# A nanobody against a 2EXR domain-containing protein

We begin with a nanobody of 125 residues, modelled against a 2EXR domain-containing protein from Pleosporales. Every structure here is computed, so take each effect on binding as a prediction rather than a measurement.

The target sequence: MTVEPRTVNAELTHQTPTDREYYLISSTLVPAVLQACREAQNHGLYQKAFSELAVHGHGAQYVWVDFATDTIDIGESMFDSFKPVASSIQHLRFAREMQAEWFYHTEVEDVKYFVNAKEIWVVPLDGLFSCVGATEEHYWPCGDESVFFIDPDNRERVFRGPDGEDEIDTMYGPKEGMSR

The starting nanobody: QVQLQESGGGTVQPGGSLKLSCSAAPEGGVRIFIMGWFRQAPGQEREFVAGIRLKRGKAYYADSVKGRFTISRDNAMNAVYLQMNSVKAEDTAVYYCAAFLRYSYYLSASTADYWGQGTQVTVSS

Backbone model:
């Protein structure tokens, strides 16, 4: 029995603008192998995770994950809210406006909570070019070569580390007559 | 605030060499991402010459100077240098040091955050 890597959505949201409490949701379906095969459940291929973030009676109480292989997509959820479970995440994905002042100067420092991240996948909501310089400008606990930038306009286009930034820079950078 | 101070300008013969220096004095924890050089001949707009990422050391050059000019950095001295070799009459201009606090979509005069006072380079026989 083989487990394929997948992206697992795990986000924190609130029901109304006046709701002061966030709760766990996930748009990712339970793996079909767990639904069809008790052997997968008995071998512990997946574990119930993120119960620390759950709110009784609201949303998901846990999410099935294999931390060794699954990429955990927290979307735009605050990094600080994930602090209790951050050390469990080995493959992180998040979405941000990379050049927004709060993210650029302040929130990005919270990426340090993911001390065991082996990979970090970034969806730059303000455009792919906003990622150029990110591995120079910010600390990445996974190391610079394990940061990935996903084209927000074509989610199958992915750029890796400093060389990926140079590729982005070449494709979307200055006009003809200037070398980058 | 960042104060930039250029030095090293002067007169040089065609085919000769000249080295420009720019020192930076950032205040209040301001972080400089790129430092570089622009130049302006009379009646023309400032044009990009060369830039360097201070942390990674990656250099960028205008096509008109590529292979002749070399930009380098000394982070211990908060300085960048422009080594101008094989200079041509067309290189005559006021050279300005510039600093960028973040990567800009264009390394252009309109996106530079801070400027030096300028230093004259004159290429004449």
């Amino acid at each position: 029995m083989t487990v394929e890597p997948r992206t697992v959505n795990a986000e924190l949201t609130h029901q109304t603008p006046t709701d002061r409490e966030y709760y766990l949701i996930s748009s990712t379906l339970v793996p079909a192998v767990l639904q069809a095969c008790r052997e997968a459940q008995n071998h512990g291929l997946y574990q119930k995770a993120f119960s620390e973030l759950a709110v009784h009676g609201h949303g998901a109480q846990y999410v099935w994950v294999d931390f060794a292989t699954d990429t955990i997509d927290i979307g735009e959820s605050m990094f600080d809210s994930f602090k209790p479970v951050a050390s469990s995440i080995q493959h992180l994905r998040f979405a941000r406006e990379m050049q927004a002042e709060w993210f650029y100067h302040t929130e990005v420092e919270d990426v340090k909570y993911f001390v065991n991240a082996k990979e970090i996948w970034v969806v730059p909501l303000d455009g792919l070019f906003s990622c150029v310089g990110a591995t120079e400008e910010h600390y990445w606990p996974c190391g610079d070569e394990s940061v990935f930038f996903i084209d927000p306009d074509n989610r199958e286009r992915v750029f890796r580390g400093p060389d990926g930034e140079d590729e982005i820079d070449t494709m979307y950078g200055p006009k003809e007559g200037m070398s980058r | 605030q960042v104060q930039l101070q250029e030095s090293g300008g002067g007169t040089v013969q065609p085919g000769g060499s000249l080295k420009l220096s720019c020192s930076a004095a950032p205040e209040g924890g301001v972080r400089i991402f790129i430092m570089g050089w622009f130049r302006q001949a009379p009646g023309q707009e400032r044009e990009f010459v060369a830039g360097i990422r201070l942390k990674r050391g990656k250099a960028y050059y205008a096509d008109s100077v590529k292979g002749r000019f070399t930009i380098s950095r000394d982070n211990a001295m908060n300085a960048v240098y422009l080594q101008m070799n094989s200079v041509k009459a067309e290189d005559t201009a006021v050279y300005y040091c510039a600093a960028f606090l973040r990567y800009s979509y264009y390394l252009s005069a309109s996106t530079a955050d801070y400027w030096g006072q300028g230093t004259q380079v004159t290429v004449s026989s």

Numbering runs sequentially along each chain, not by an antibody scheme. The nanobody sits with CDR1 and CDR2 facing the target's acidic Glu136, Glu137 and Asp166. CDR3 reaches from the target's Gln99 and Glu101 across Phe129 and Val132 to Asp169. Each trial edits the best design so far, which we call the baseline.

## Arginine in place of Phe33 and Ala59, threonine in place of Ser104

The binder's Phe33, in CDR1, rests against the target's Gly133, Glu136 and Glu137. Ala59 in CDR2 has no lasting contact, and Ser104 in CDR3 grazes the target's Phe129.

Judged against the baseline, these edits diminish predicted binding. The variant has no reliable placement, so contacts cannot tell us why. We keep the starting design.

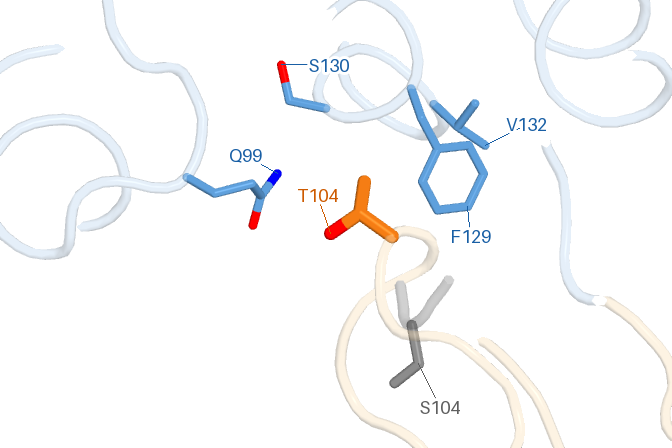
Threonine in place of Ser104 near the target's Phe129 and Val132, with the old side chain gray, the new one orange and target residues blue. Each close-up shows one of several predicted models, with close polar atoms joined by dashes; only those that persist from model to model count as bonds in the text.

## Histidine in place of Phe33, leucine in place of Ser104

We revisit the ring beside the target's glutamates and the serine at the edge of its Phe129.

With these edits in place, predicted binding stays about level. His33 touches only the target's Glu137, and Leu104 still just grazes Phe129. The larger side chain apparently finds little to grip, and the baseline stands.

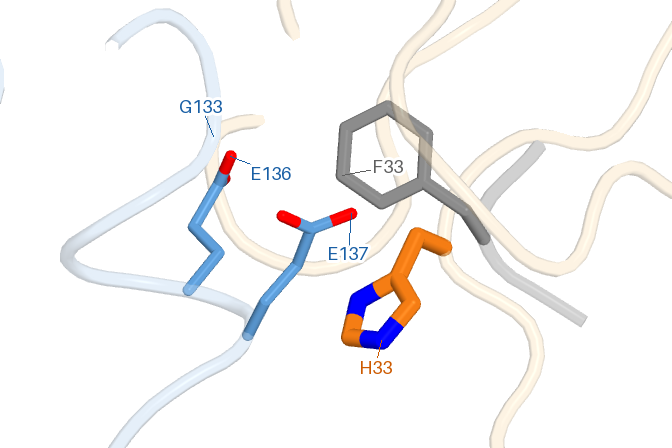
Histidine in place of Phe33, with the target's Gly133, Glu136 and Glu137.

## Arginine in place of Leu54, glutamine in place of Tyr106

The binder's Leu54, in CDR2, has no regular partner, while Tyr106 in CDR3 lies against the target's Lys175.

Now, when it comes to this pair, predicted binding gets better, and we carry both forward. Arg54 makes no lasting contact, and Gln106 only brushes the target's Pro174. Elsewhere, the binder's Arg53 gains a salt bridge to Asp169 and Arg102 a hydrogen bond to His105, while Arg31 and Phe33 let go of Glu136. The benefit may be indirect, perhaps helped by extra positive charge near an acidic surface.

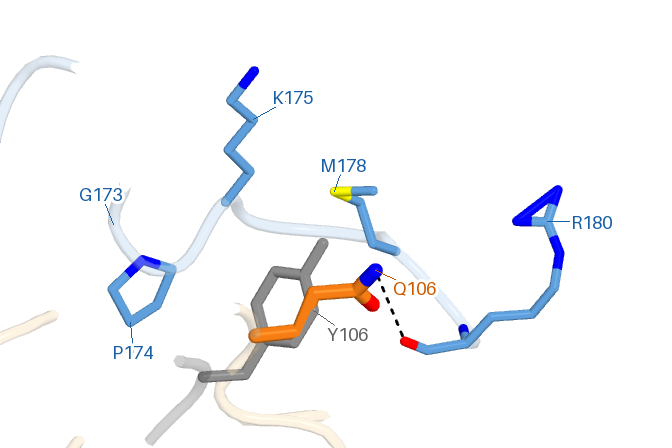
Glutamine in place of Tyr106, with the target's Pro174 and Lys175.

## Lysine in place of Arg53, leucine in place of Tyr103

The binder's Arg53, in CDR2, bridges the target's Glu136 and Asp169. Tyr103 in CDR3 nestles against the target's Phe129, Val132 and Pro174 and hydrogen-bonds to Asp169.

What follows from these edits is a large predicted impairment, with no dependable binding arrangement. Lysine keeps the charge but lacks arginine's broad, forked tip, and leucine has neither ring nor hydroxyl. Either could matter, and we drop both.

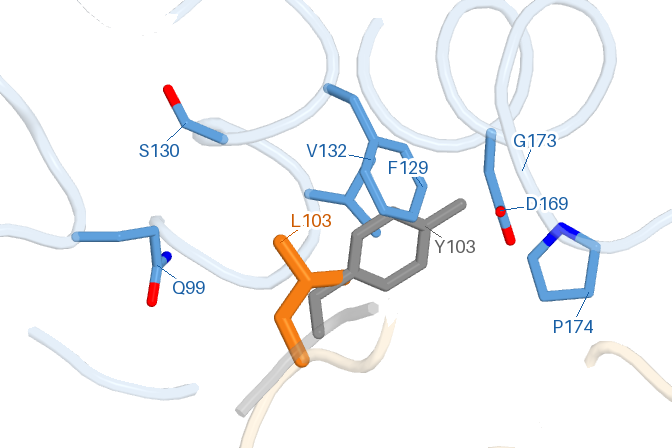
Leucine in place of Tyr103, with the target's Phe129, Val132 and Asp169.

## Aspartate in place of Phe33, isoleucine in place of Leu101, leucine in place of Arg102

The binder's Phe33 contacts the target's Gly133 and Glu137. In CDR3, Leu101 skims the target's Tyr104, while Arg102 leans on it, pairs with Glu101 and hydrogen-bonds to His105 and the Gln99 backbone.

These edits sharply weaken predicted binding and are discarded. The model cannot place the variant securely. Plausibly, aspartate is repelled by the nearby glutamates, while leucine forfeits arginine's polar bonds.

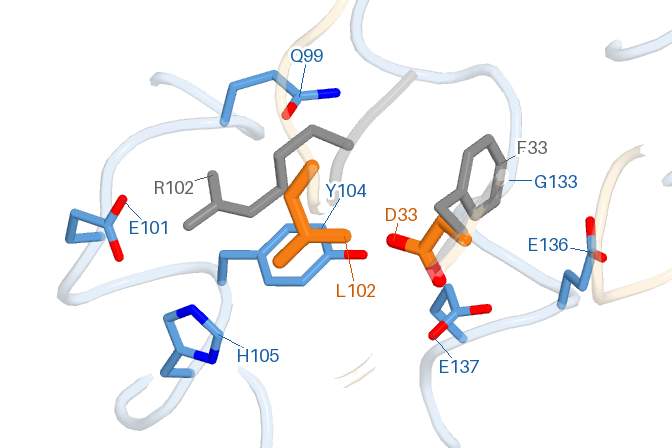
Leucine in place of Arg102 and aspartate in place of Phe33, laid onto the earlier pose, with the target's Glu101, Tyr104 and Glu137.

## Phenylalanine in place of Tyr105, serine in place of Asp113

Both are in CDR3. Tyr105 touches the target's Phe129 and Tyr172, and Asp113 has no steady partner.

We classify this mutant as affinity-enhancing in the prediction, and it becomes the baseline. Phe105 retains only the Tyr172 contact, and Ser113 stays clear. The binder's Lys66 gains a salt bridge to the target's Glu176, while Tyr103 leaves Pro174. Shedding a negative charge may suit this acidic target, though the edits are not tested apart.

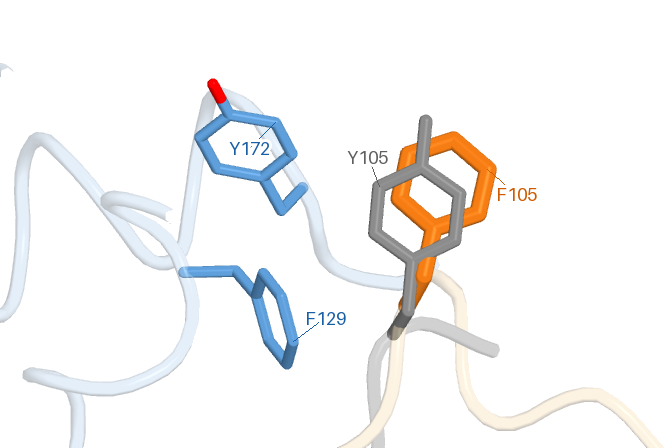
Phenylalanine in place of Tyr105, with the target's Phe129 and Tyr172.

## Tyrosine in place of Phe33 and Leu101, leucine in place of Arg53

The binder's Phe33 sits against the target's Gly133 and Glu137, Leu101 skims Tyr104, and Arg53 bridges Glu136 and Asp169.

Against the baseline, this set greatly diminishes predicted binding, so we leave it. The nanobody shifts. Tyr33 bonds to the target's Glu137 backbone, Tyr101 still skims Tyr104, and Leu53 hardly reaches Glu136. The binder's Lys58 and Tyr60 also lose their bonds to Asp169. New contacts from Arg54 and Lys55 apparently cannot compensate for that disrupted network.

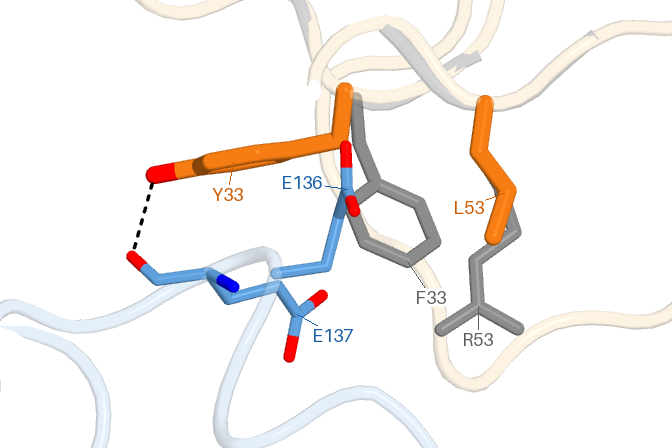
Tyrosine in place of Phe33 and leucine in place of Arg53, with the old binder laid onto the new pose beside the target's Glu136 and Glu137.

## Proline in place of Arg102, glycine in place of Tyr103

The binder's Arg102 engages the target's Gln99, Glu101, Tyr104 and His105. Tyr103 covers Phe129 and Val132 and hydrogen-bonds to Gln99, Asp169 and Gly173.

With these replacements, predicted binding falls steeply, and no trustworthy complex emerges. Removing both large side chains probably strips CDR3 of its grip, and proline and glycine may also reshape the loop. The baseline stays.

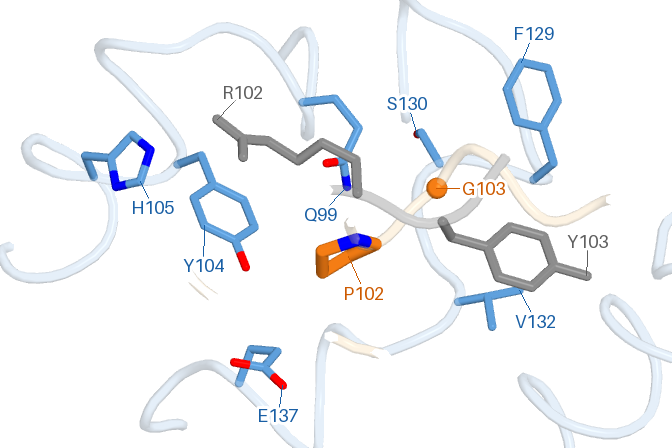
Proline in place of Arg102 and glycine in place of Tyr103, with the target's Tyr104, Phe129 and Val132.

## Histidine in place of Tyr103, asparagine in place of Gln106

The binder's Tyr103 spans from the target's Phe129 to Asp169. Gln106 by now contacts the target's Gly173 and Met178 and shares a backbone hydrogen bond with Tyr172.

When it comes to this pair, predicted binding gets much worse, and neither is kept. His103 still touches Phe129 and Val132 and bonds to Asp169, but loses the bonds involving backbone atoms. Asn106 has no stable contact. Both may simply be too short.

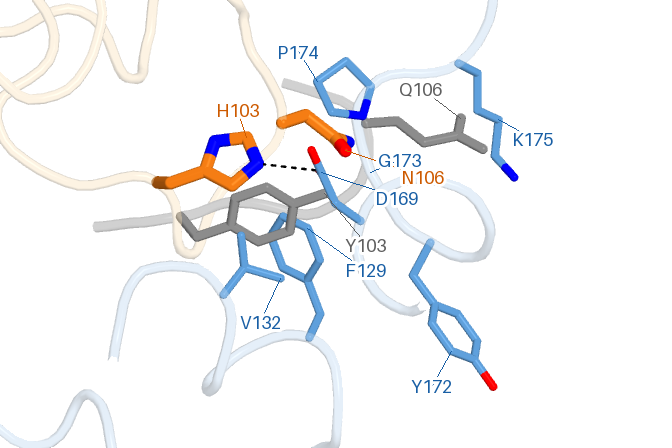
Histidine in place of Tyr103 and asparagine in place of Gln106, with the target's Phe129, Asp169 and Tyr172.

## Glycine in place of Arg53, leucine in place of Tyr60

Both CDR2 residues hold the target's Asp169. Arg53 also pairs with Glu136, and Tyr60 rests on Pro174.

The predicted consequence is severe impairment, leaving the nanobody's position uncertain. Neither replacement side chain can bond to a carboxylate, which is a likely cause. We set both aside.

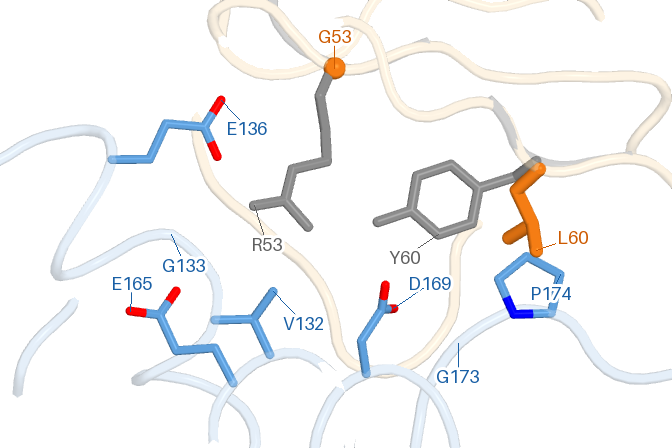
Glycine in place of Arg53 and leucine in place of Tyr60, laid onto the earlier pose, with the target's Glu136, Asp169 and Pro174.

## Serine in place of Arg31, asparagine in place of Tyr103, glycine in place of Leu107

The binder's Arg31, in CDR1, pairs with the target's Glu137. In CDR3, Tyr103 links Phe129 and Val132 to Asp169, and Leu107 lies on Pro174.

These edits strongly weaken predicted binding and go no further. The nanobody moves, with Ser31 just brushing the target's Glu137 and Gly107 its Met178. Asn103 bonds to the backbone of Phe129 and Val132 but misses Asp169. Losing that link and the leucine's packing may loosen the loop.

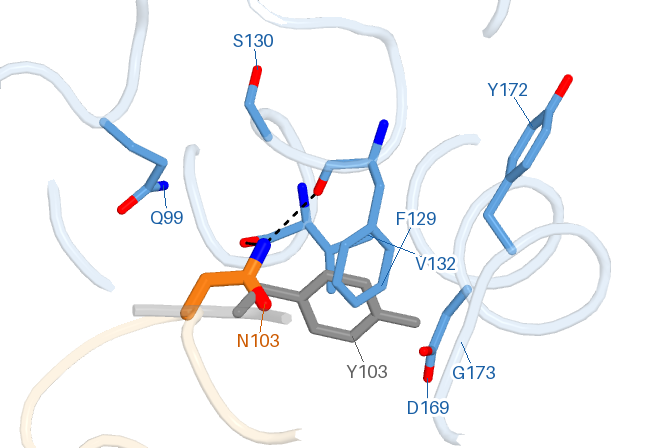
Asparagine in place of Tyr103, with the target's Phe129, Val132 and Asp169.

## Serine in place of Arg31 and Arg56, proline in place of Phe105

The binder's Arg31 pairs with the target's Glu137, Arg56 in CDR2 contacts Glu136 and bonds to it through its backbone, and Phe105 touches Tyr172.

This mutant is classed as affinity-enhancing by prediction, and we adopt all three edits. Ser31 has no lasting contact, Ser56 grazes the target's Glu136, and Pro105 settles against Phe129. The binder's Lys58 gains a salt bridge to Asp166, while Lys66 loses Glu176. Proline may steady CDR3, but we cannot assign the credit. Two arginines are gone, so more positive charge is not a general rule.

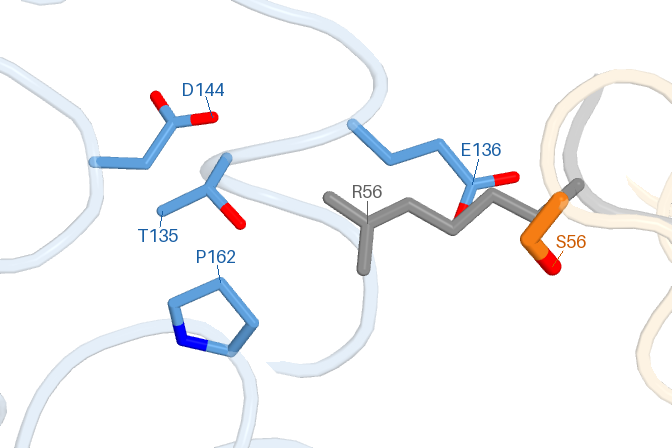
Serine in place of Arg56, with the target's Glu136 and Pro162.

## Phenylalanine in place of Tyr60 and Leu101, aspartate in place of Leu107

The binder's Tyr60 hydrogen-bonds to the target's Asp169 and, like Leu107, rests on Pro174. Leu101 skims the target's Tyr104.

Judged against the new baseline, these edits greatly diminish predicted binding, and the model finds no convincing fit. Phe60 lacks the hydroxyl for Asp169, and Asp107 puts charge where a hydrophobic contact sits. Either may contribute, and the baseline holds.

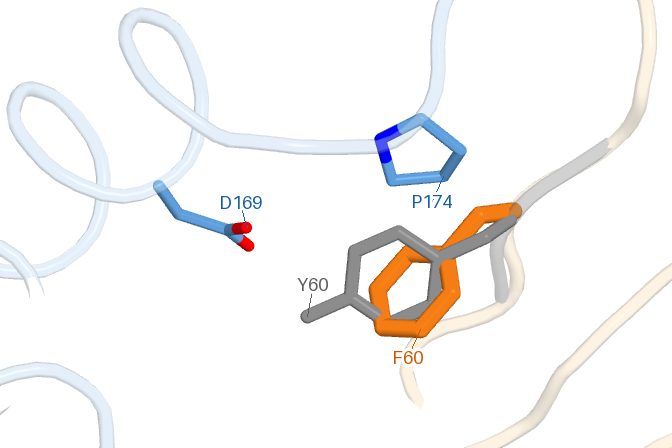
Phenylalanine in place of Tyr60, laid onto the earlier pose, with the target's Asp169 and Pro174.

## Histidine in place of Arg53, tryptophan in place of Ser108

The binder's Arg53 ties the target's Glu136 to Asp169, while Ser108 in CDR3 has no regular contact.

With this pair in place, predicted binding falls far, and we pass it over. No reliable complex forms in the model. Histidine, shorter and mostly neutral, probably cannot span both acids, though the bulky tryptophan could also interfere.

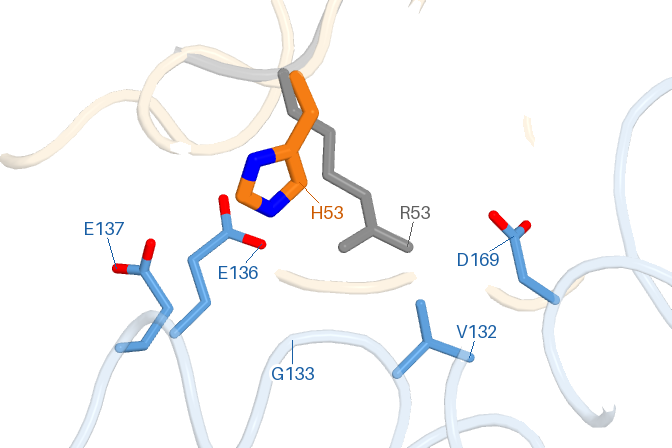
Histidine in place of Arg53, laid onto the earlier pose, with the target's Glu136 and Asp169.

## Lysine in place of Arg54, arginine in place of Tyr103

The binder's Arg54 has no steady partner, whereas Tyr103 joins the target's Phe129 and Val132 to Asp169 and Gly173.

Here predicted binding gets much worse, so the baseline remains. Lys54 stays clear. Arg103 keeps the Phe129 and Val132 contacts and forms a salt bridge with Asp169, but its backbone-related bonds vanish, as does the bond from the binder's Gln106 to Tyr172. Charge seems a poor substitute for the ring's fit.

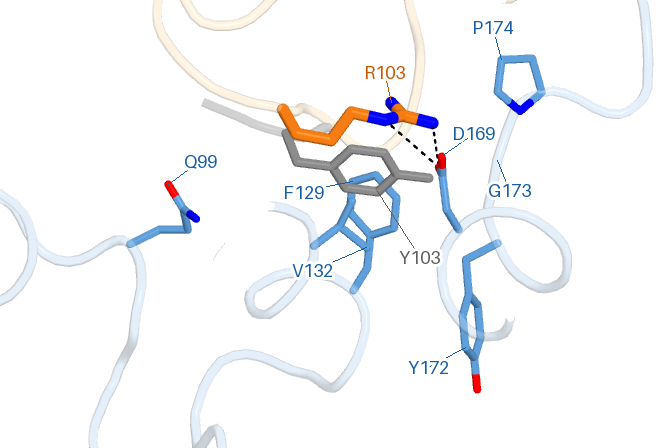
Arginine in place of Tyr103, with the target's Phe129, Val132 and Asp169.

## Arginine in place of Tyr60, isoleucine in place of Leu107

Both original residues lie on the target's Pro174, and Tyr60 also bonds to Asp169.

What follows is a large predicted impairment, with no secure placement, and we keep neither edit. Arginine could in principle pair with Asp169, so the trouble may be shape, from the missing ring or isoleucine's different branching.

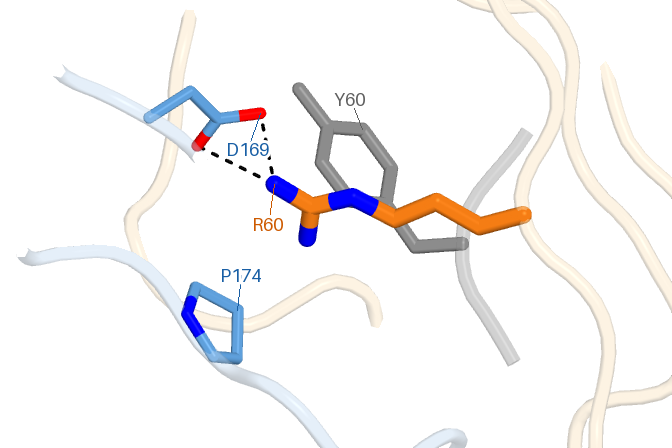
Arginine in place of Tyr60, with the target's Asp169 and Pro174.

## Arginine in place of Lys58, tyrosine in place of Arg102, phenylalanine in place of Tyr103

The binder's Lys58, in CDR2, bridges the target's Asp166 and Asp169. Arg102 pairs with Glu101 beside Tyr104 and His105, and Tyr103 bonds to Asp169 and Gly173.

These edits weaken predicted binding and are not retained. Arg58 holds only Asp166. Tyr102 keeps its bond to His105 but loses Glu101. Phe103 still covers Phe129 and Val132, yet has no hydroxyl for Asp169. The decline is milder than in other trials at position 103, perhaps because the six-membered ring survives.

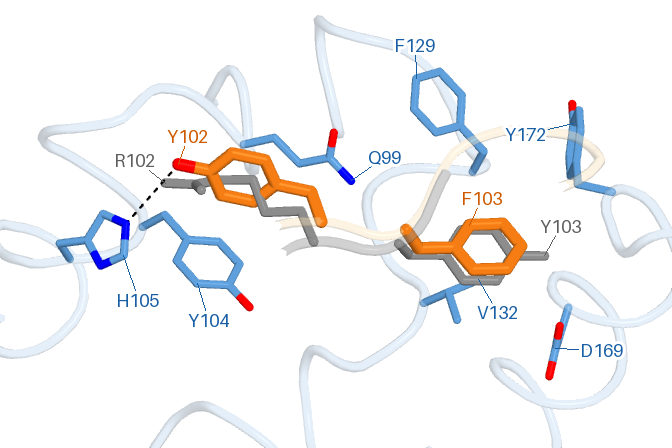
Tyrosine in place of Arg102 and phenylalanine in place of Tyr103, with the target's Tyr104, Phe129 and Asp169.

## What this target wants

The best design comes from the twelfth trial and is predicted to bind far better than the start, with a confidently modelled interface. It carries Ser31, Arg54, Ser56, Pro105, Gln106 and Ser113.

Its sequence: QVQLQESGGGTVQPGGSLKLSCSAAPEGGVSIFIMGWFRQAPGQEREFVAGIRRKSGKAYYADSVKGRFTISRDNAMNAVYLQMNSVKAEDTAVYYCAAFLRYSPQLSASTASYWGQGTQVTVSS

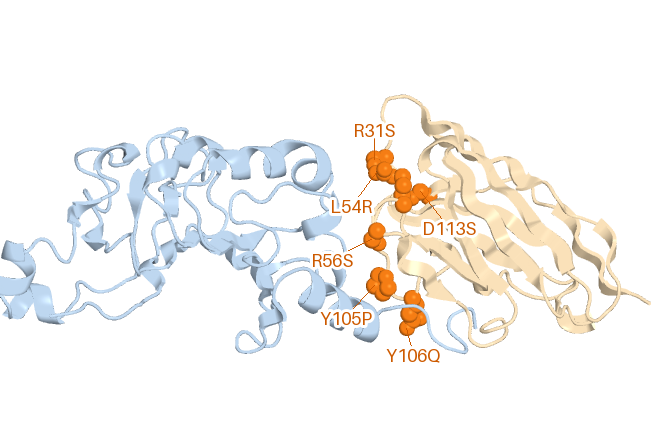
The final complex, with the target pale blue, the binder pale orange and side chains that differ from the start as orange spheres.

Because edits always come in groups, what we conclude about any one position is an inference. The predictions favor surrounding the target's Asp169 with the binder's Arg53, Lys58, Tyr60 and Tyr103. Position 53 appears to need arginine, which also reaches Glu136, and lysine at 58 also reaches Asp166. Positions 60 and 103 favor tyrosine, with a hydroxyl for Asp169 and a ring for Pro174 or for Phe129 and Val132, respectively. Arginine at 102 suits the target's Glu101, Tyr104 and His105.

Around that core, the predictions favor a ring at binder position 33 and leucine at 107, and they accommodate proline at 105, glutamine at 106 and serines at 31 and 56. They argue against acidic residues at 33 or 107, against shrinking the core side chains, and against assuming that a similar charge or a similar ring will do the same job.